# Binder design review: tRNA threonylcarbamoyladenosine biosynthesis protein TsaE from Richelia

Target sequence: MEKTHQLGICLGESLDVPSVLLLEGDLGAGKTSLVQGVGEGLGVSELIVSPTFTLINEYIGARCPLYHLDLYRISPSEVYQLSLETYWEGIETEPGITAIEWSEHMPYKPYSYISIHFTQIDEDIRNVEISMCRYVLPEALSDFFKIKSH

Starting binder, the first reference: GEPEFDVTYKKRDSIKDKESGLTEEEAEKKAKRIQKEKKKAVRQVRQTTDPEEIKRLKKKVEELQKEIEKLIPPSEELIIRIQ

The two are predicted to dock like this:
Amino acid sequence: MEKTHQLGICLGESLDVPSVLLLEGDLGAGKTSLVQGVGEGLGVSELIVSPTFTLINEYIGARCPLYHLDLYRISPSEVYQLSLETYWEGIETEPGITAIEWSEHMPYKPYSYISIHFTQIDEDIRNVEISMCRYVLPEALSDFFKIKSH
Amino acid sequence: GEPEFDVTYKKRDSIKDKESGLTEEEAEKKAKRIQKEKKKAVRQVRQTTDPEEIKRLKKKVEELQKEIEKLIPPSEELIIRIQ
């Protein structure tokens, strides 16, 4: 969806490094489109696709790394087996933005994160609920929403 | 025209820790201390090969994160309707 993509661009341009995005919601609700926007806002030139089978795609060479995870096919115990928690704990990885699709399958949540929950309301309408945990909303992102919400 | 977002902004009131009665500042300071311990345990998982030690450390990581989650911070919420 074009608006979901635009929201992603705003996030990619304005998020602090490191940041963790927890993406939840219905299939086809726009999670991958949001991540595509984040990549564009960061300056990623590669095509961003959901890593449903590869579990993670890393995009290097932009404002910061983009780590795109999709936990749809794996359980919390399998997350541990693959040591994927290193991506949201920032251990042995270069600081970047970590976007996690199907974050419901994580064994635990990180200390600091932005939760984004997509709900399809109608064929053409969706809600995007954004909650911050121990994360200060960047001024640029606040300005973006102030234009809409005054 | 230019797409606009229909945004509802909410900031939740500060909540004292349900079990400890700490102020928001005290809770955040405690949460940061626990986070440092959690990161140390995560690093230790990466540095050991003993399966029983790995299991113990992973359990410790989860327990420390649960302690952090009991220390509820103020939160901000945006509800965005996209058409």

The structures and binding outcomes described here are all computational predictions from a structural model, not measurements; they are likely, but unverified by experiment.

## L78->Q

Our model estimated that L78->Q greatly diminished binding. In the reference, binder L78 sat on the second strand, its backbone paired with target I130 and its side chain against target F145. With Q78 the model did not settle on a reliable placement for the residue. A likely reason is that a polar amide is a poor partner for the F145 ring. The reference stayed as it was.

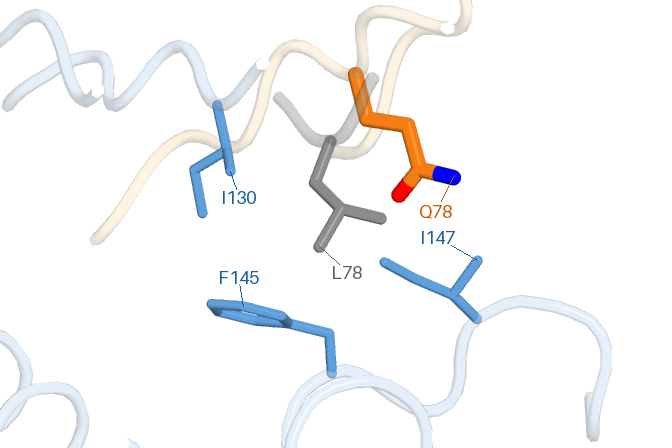
L78->Q close-up, with the old side chain in gray, the new one in orange and the target's I130, F145 and I147 in blue. In every panel, a dashed line is a polar contact in that particular model; the text counts only contacts that most of the models share.

## F5->D

The binder was changed by F5->D, in the loop near its start. What followed for predicted binding was no clear net effect. F5 had rested against target K3, L7 and F144, while D5 held no lasting contact, plausibly because a small charged side chain has little to offer L7 and F144. Elsewhere, binder Q35 gained a hydrogen bond to target E89 and binder Q65 lost its contact with K109. The swap was not carried forward.

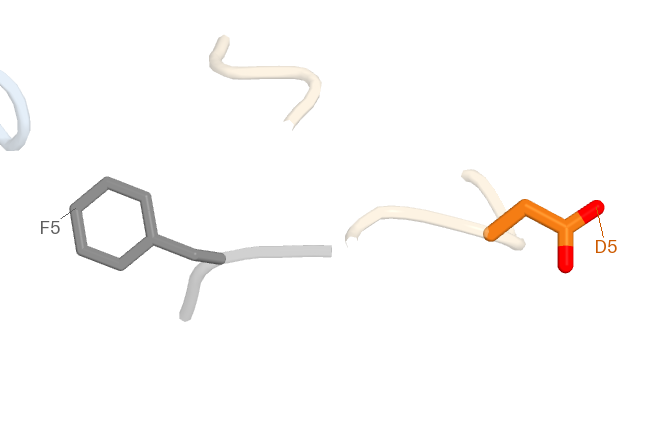
F5->D close-up, with the old binder laid onto the new pose and no target residue near enough to be drawn.

## Q35->H

The binder with Q35->H was, as modelled, a stronger hit than the reference. Position 35 lies on the second helix, and both side chains sat against target Y111. Histidine brings an aromatic ring to that tyrosine, which may suit it better than glutamine's flexible amide. The gain came despite contacts lost elsewhere, among them the hydrogen bond from binder E62 to Y80. This design became the new reference.

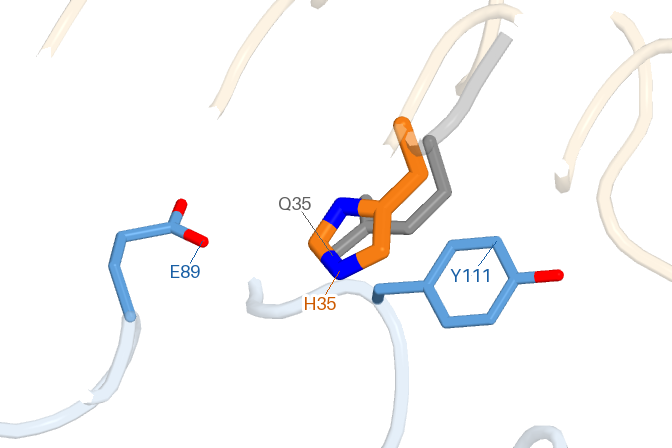
Q35->H close-up, with the target's E89 and Y111.

## L78->Y

L78->Y appeared strongly detrimental to predicted binding. The leucine again paired with I130 through its backbone and covered F145 with its side chain; the tyrosine had no dependable modelled position. Tyrosine is aromatic, but it is also larger than leucine and carries a hydroxyl, so size or polarity may be the problem here. The Q35->H design remained the reference.

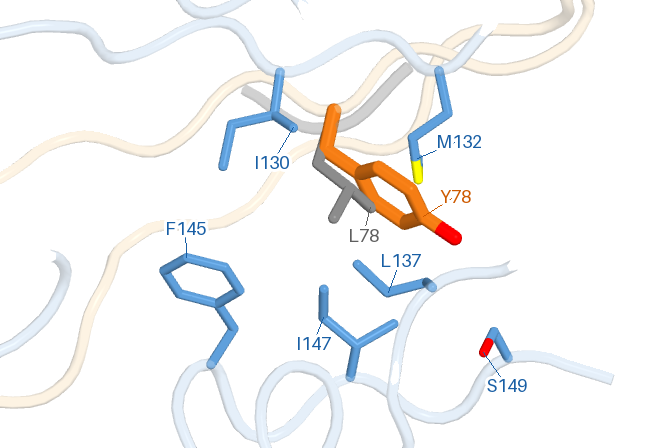
L78->Y close-up, with the target's I130, M132, L137, F145, I147 and S149.

## L78->N

The L78->N form of the binder was predicted to grip the target far less tightly. This time the strand pairing with I130 survived, but the side chain's contact with F145 was gone. Asparagine is short and polar, so the loss of greasy cover over F145 is the probable cause. Small gains elsewhere, such as binder P73 meeting target C133, did not make up for it. The reference was unchanged.

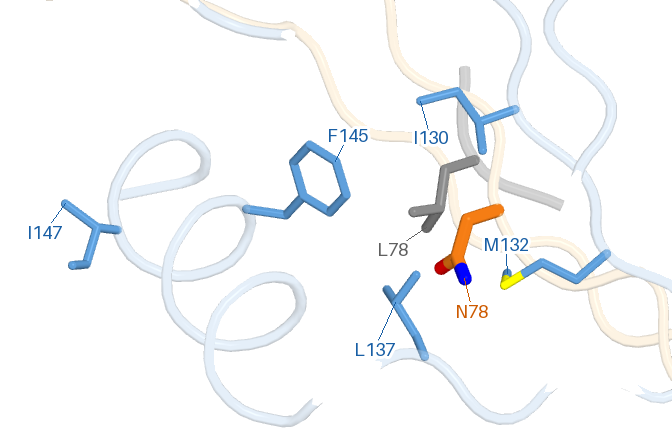
L78->N close-up, with the target's I130, M132, L137, F145 and I147.

## E28->Y

Introducing E28->Y into the binder lowered its predicted affinity for the target by a wide margin. E28, on the second helix, had formed a salt bridge with target R134. Tyrosine has no negative charge to answer that arginine, which probably accounts for much of the loss, and the model could not place the new side chain with confidence. The glutamate was kept.

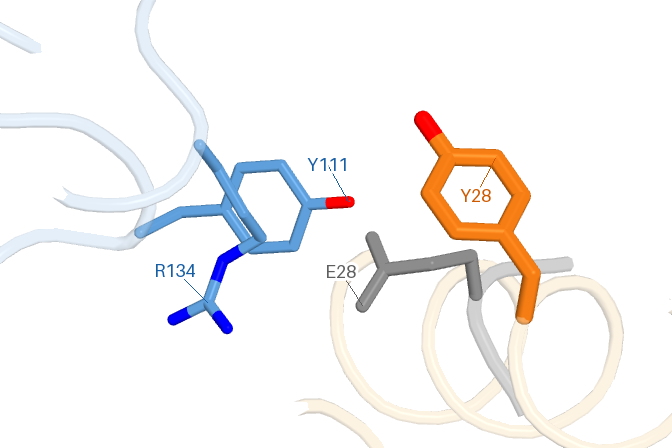
E28->Y close-up, with the target's Y111 and R134.

## E76->F

Our model estimated that E76->F diminished binding. In the reference, E76, at the start of the second strand, only grazed target I130, S131 and M132. F76 made more contact, pairing with M132 through its backbone and resting its ring on the same residue. Binder E62 and P73 also gained contacts, with Y80 and C133. The contacts therefore do not explain the poorer result. The swap was dropped.

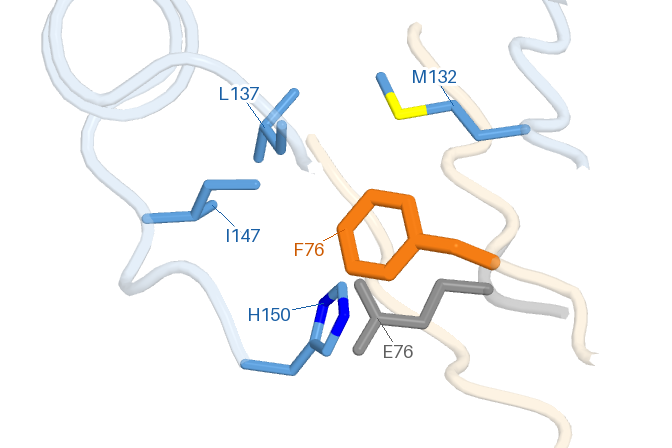
E76->F close-up, with the target's M132, L137, I147 and H150.

## P74->A

The binder was changed by P74->A, in the loop before the second strand. What followed for predicted binding was enhancement. Neither proline nor alanine held a lasting contact with the target, so any benefit must be indirect. Other contacts shifted both ways: binder Y9 reached H150 and the backbone of binder K32 bonded to Y111, while binder V7 left F145 and the backbone bond from binder E4 to K3 was lost. These changes do not single out a cause. The design became the new reference, now with Q35->H/P74->A.

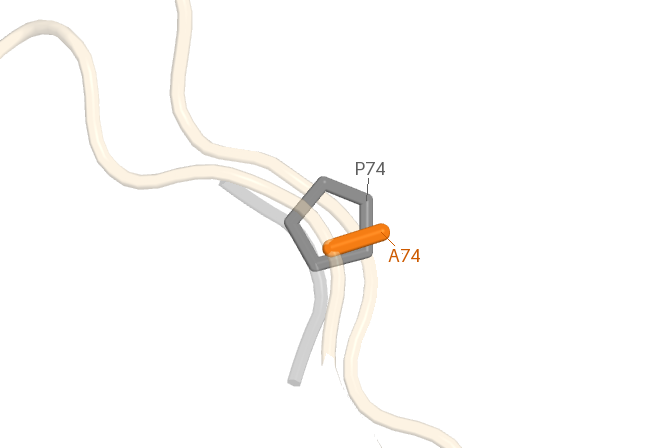
P74->A close-up, with no target residue near enough to be drawn.

## K38->Q

The binder with K38->Q was, by prediction, a stronger hit than the reference. K38, on the second helix, had no lasting target contact in that reference; Q38 lay lightly against target P107, Y108 and K109. Removing a positive charge near K109 may have helped. Binder F5 also gained contact with Q6 and L7, and K32 now lay against Y111, although Y9 lost H150. The new reference carried Q35->H/P74->A/K38->Q.

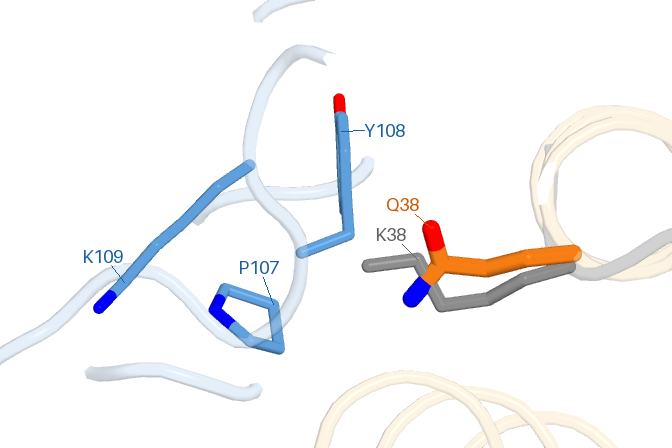
K38->Q close-up, with the old binder laid onto the new pose and the target's P107, Y108 and K109.

## V42->F

V42->F appeared inconsequential for predicted binding. Valine, on the second helix, had nestled against target Y80 and Y108; the larger phenylalanine kept both and also reached E85. Binder R43 gained a salt bridge with E89, but the bond from R12's side chain to the backbone of M132 disappeared, as did the one from I68's backbone to R134. These gains and losses may have offset each other. The valine stayed.

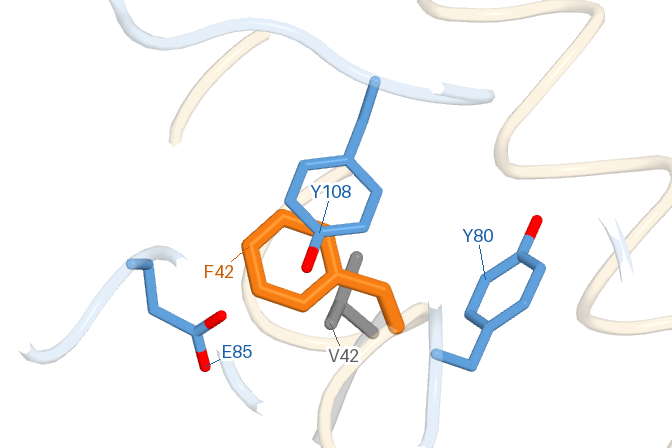
V42->F close-up, with the target's Y80, E85 and Y108.

## L78->V

The L78->V form of the binder was predicted to grip the target about as tightly. Valine kept the backbone pairing with I130 and the contact with F145, giving up only leucine's reach to I147. It is smaller than leucine but just as greasy, which probably explains why so little changed. The reference kept its leucine.

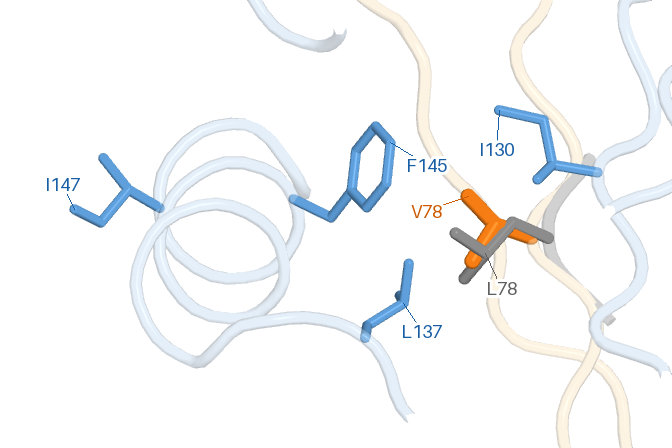
L78->V close-up, with the target's I130, L137, F145 and I147.

## Q83->N

Introducing Q83->N into the binder roughly kept its predicted affinity for the target. Q83, at the tail end of the chain, had rested on target I125. The shorter asparagine touched D124 and I125 only lightly, and binder R12 lost its bond to the backbone of M132. This edge contact seems to contribute little. The swap was not adopted.

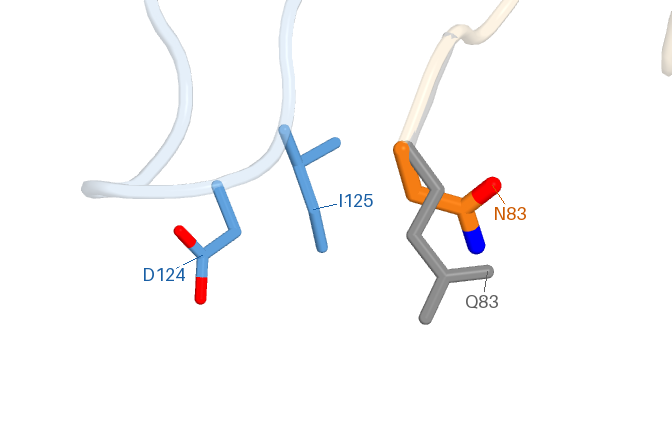
Q83->N close-up, with the target's D124 and I125.

## K58->F

Our model estimated that K58->F did not appreciably change binding. K58, on the third helix, had bonded to the side chain and backbone of target S77 while lying against Y80. Phenylalanine cannot make those bonds, but it stayed against both residues, so aromatic contact may have stood in for them. Binder R46 also lost its bond to S83. The lysine was retained.

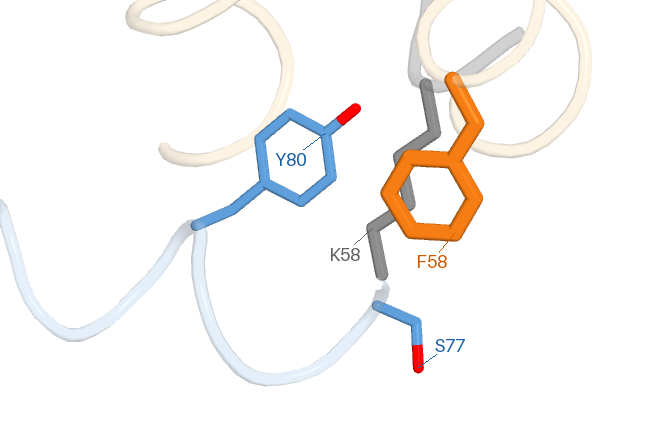
K58->F close-up, with the target's S77 and Y80.

## Q83->T

The binder was changed by Q83->T. What followed for predicted binding was no clear net effect. Threonine, like asparagine at this position, only skimmed D124 and I125, and the bond from R12 to the backbone of M132 was again absent. Shortening the side chain here appears to cost little. The reference stood.

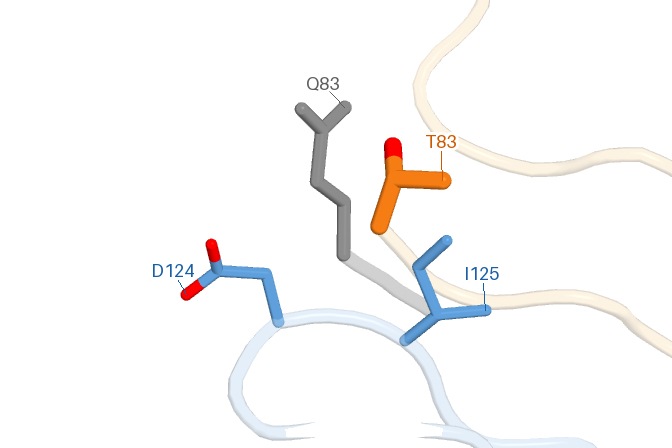
Q83->T close-up, with the target's D124 and I125.

## E69->I

The binder with E69->I was, as modelled, a comparable hit to the reference. E69, on the third helix, had formed a salt bridge with target K109; the uncharged isoleucine could not, and it found no lasting contact of its own. Binder Q65 also left Y108, and the side chain of L78 exchanged I147 for I130. That salt bridge may therefore add little to the whole. The glutamate remained.

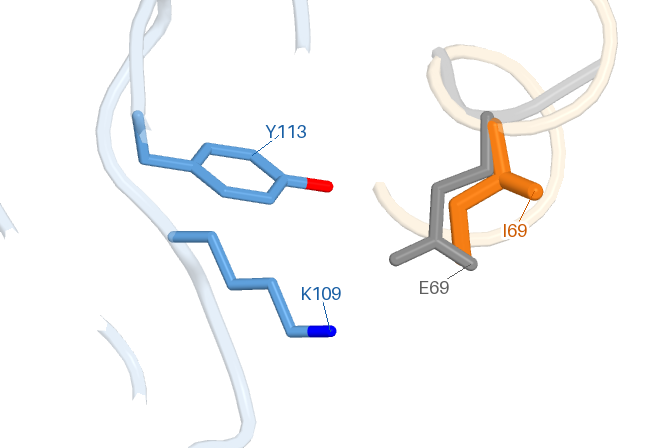
E69->I close-up, with the target's K109 and Y113.

## R12->F

R12->F appeared roughly inconsequential for predicted binding. R12, on the first strand, had bonded through its side chain to the backbone of M132, whereas F12 held no steady contact. Other changes may have compensated: binder R43 formed a salt bridge with E89, and E76 paired with M132 through its backbone and touched L137. Against that, F5 left Q6 and I72 left C133. The arginine was kept.

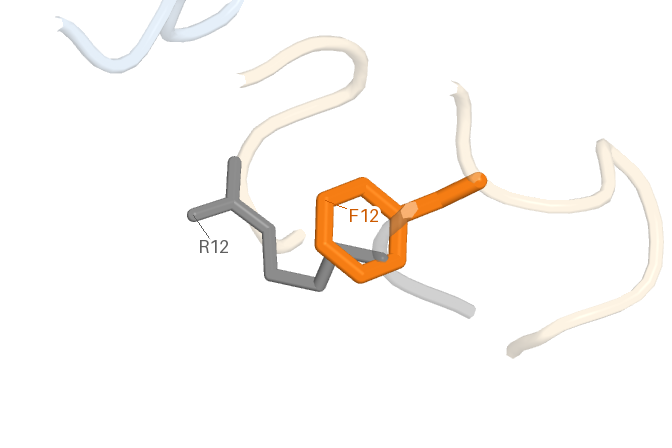
R12->F close-up, with the old binder laid onto the new pose and no target residue near enough to be drawn.

## I82->K

The I82->K form of the binder was predicted to grip the target less tightly. I82, near the end of the second strand, had covered target K3, T4 and V128 while its backbone paired with R126. Lysine kept the pairing, but its side chain lay against D124 instead. Losing greasy cover in favor of a charged chain is a plausible cause. Binder F5 also lost Q6 and L7. The isoleucine stayed.

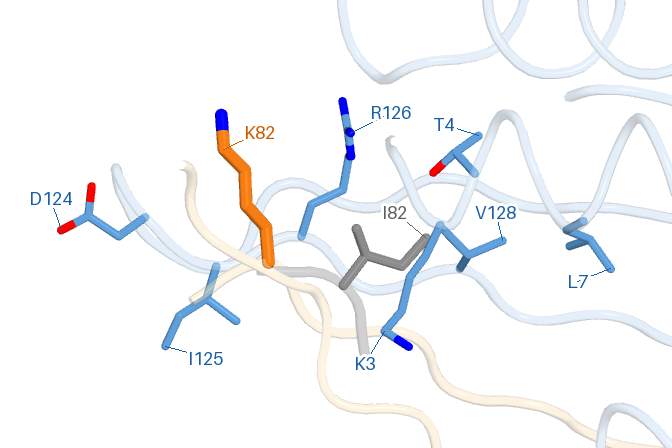
I82->K close-up, with the target's K3, T4, L7, D124, I125, R126 and V128.

## The final design

The best design overall was the one carrying Q35->H/P74->A/K38->Q, predicted to be a far stronger binder than the starting one.

Final binder: GEPEFDVTYKKRDSIKDKESGLTEEEAEKKAKRIHKEQKKAVRQVRQTTDPEEIKRLKKKVEELQKEIEKLIPASEELIIRIQ

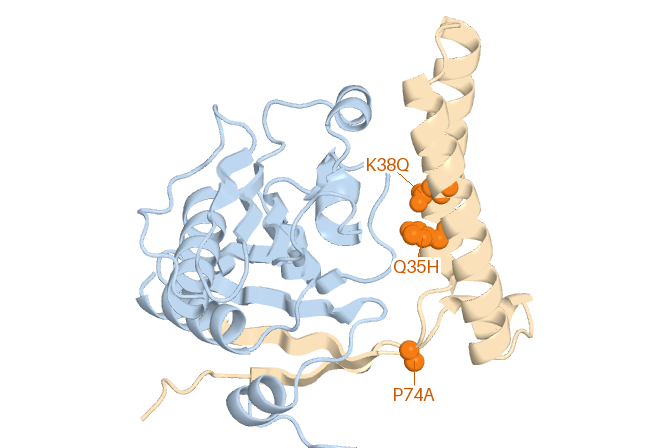
The whole final complex, with the target in pale blue, the binder in pale orange and the side chains that differ from the start as orange spheres.

## What this target wants from a binder

The predictions favor a binder whose second strand pairs with the target strand running through R126, V128 and I130, with greasy side chains beside it. Position 78 is the clearest case: leucine or valine suits F145, while glutamine, asparagine and tyrosine were all heavily penalized. Keeping the backbone pairing was not enough. At 82, isoleucine was favored over lysine. At 76, phenylalanine was unfavorable despite its added contacts, so new contact alone is no guarantee.

On the second helix, a negative charge at 28 to meet R134 looks important, though only tyrosine was tried in its place. An aromatic histidine at 35 suits Y111. At 38, near K109, neutral glutamine was favored over lysine. Position 42 accepted either valine or phenylalanine beside Y80 and Y108.

Alanine was favored over proline at 74, for reasons the contacts leave open. Positions 12, 58, 69 and 83 tolerated the swaps tried, so they look like places to adjust other properties. Position 5 did too, but only in the starting binder; in the final design F5 touches more of the target and has not been retested. What the predictions advise against most plainly is a polar or bulky aromatic side chain at 78, the loss of the charge at 28, and a charged lysine at 82.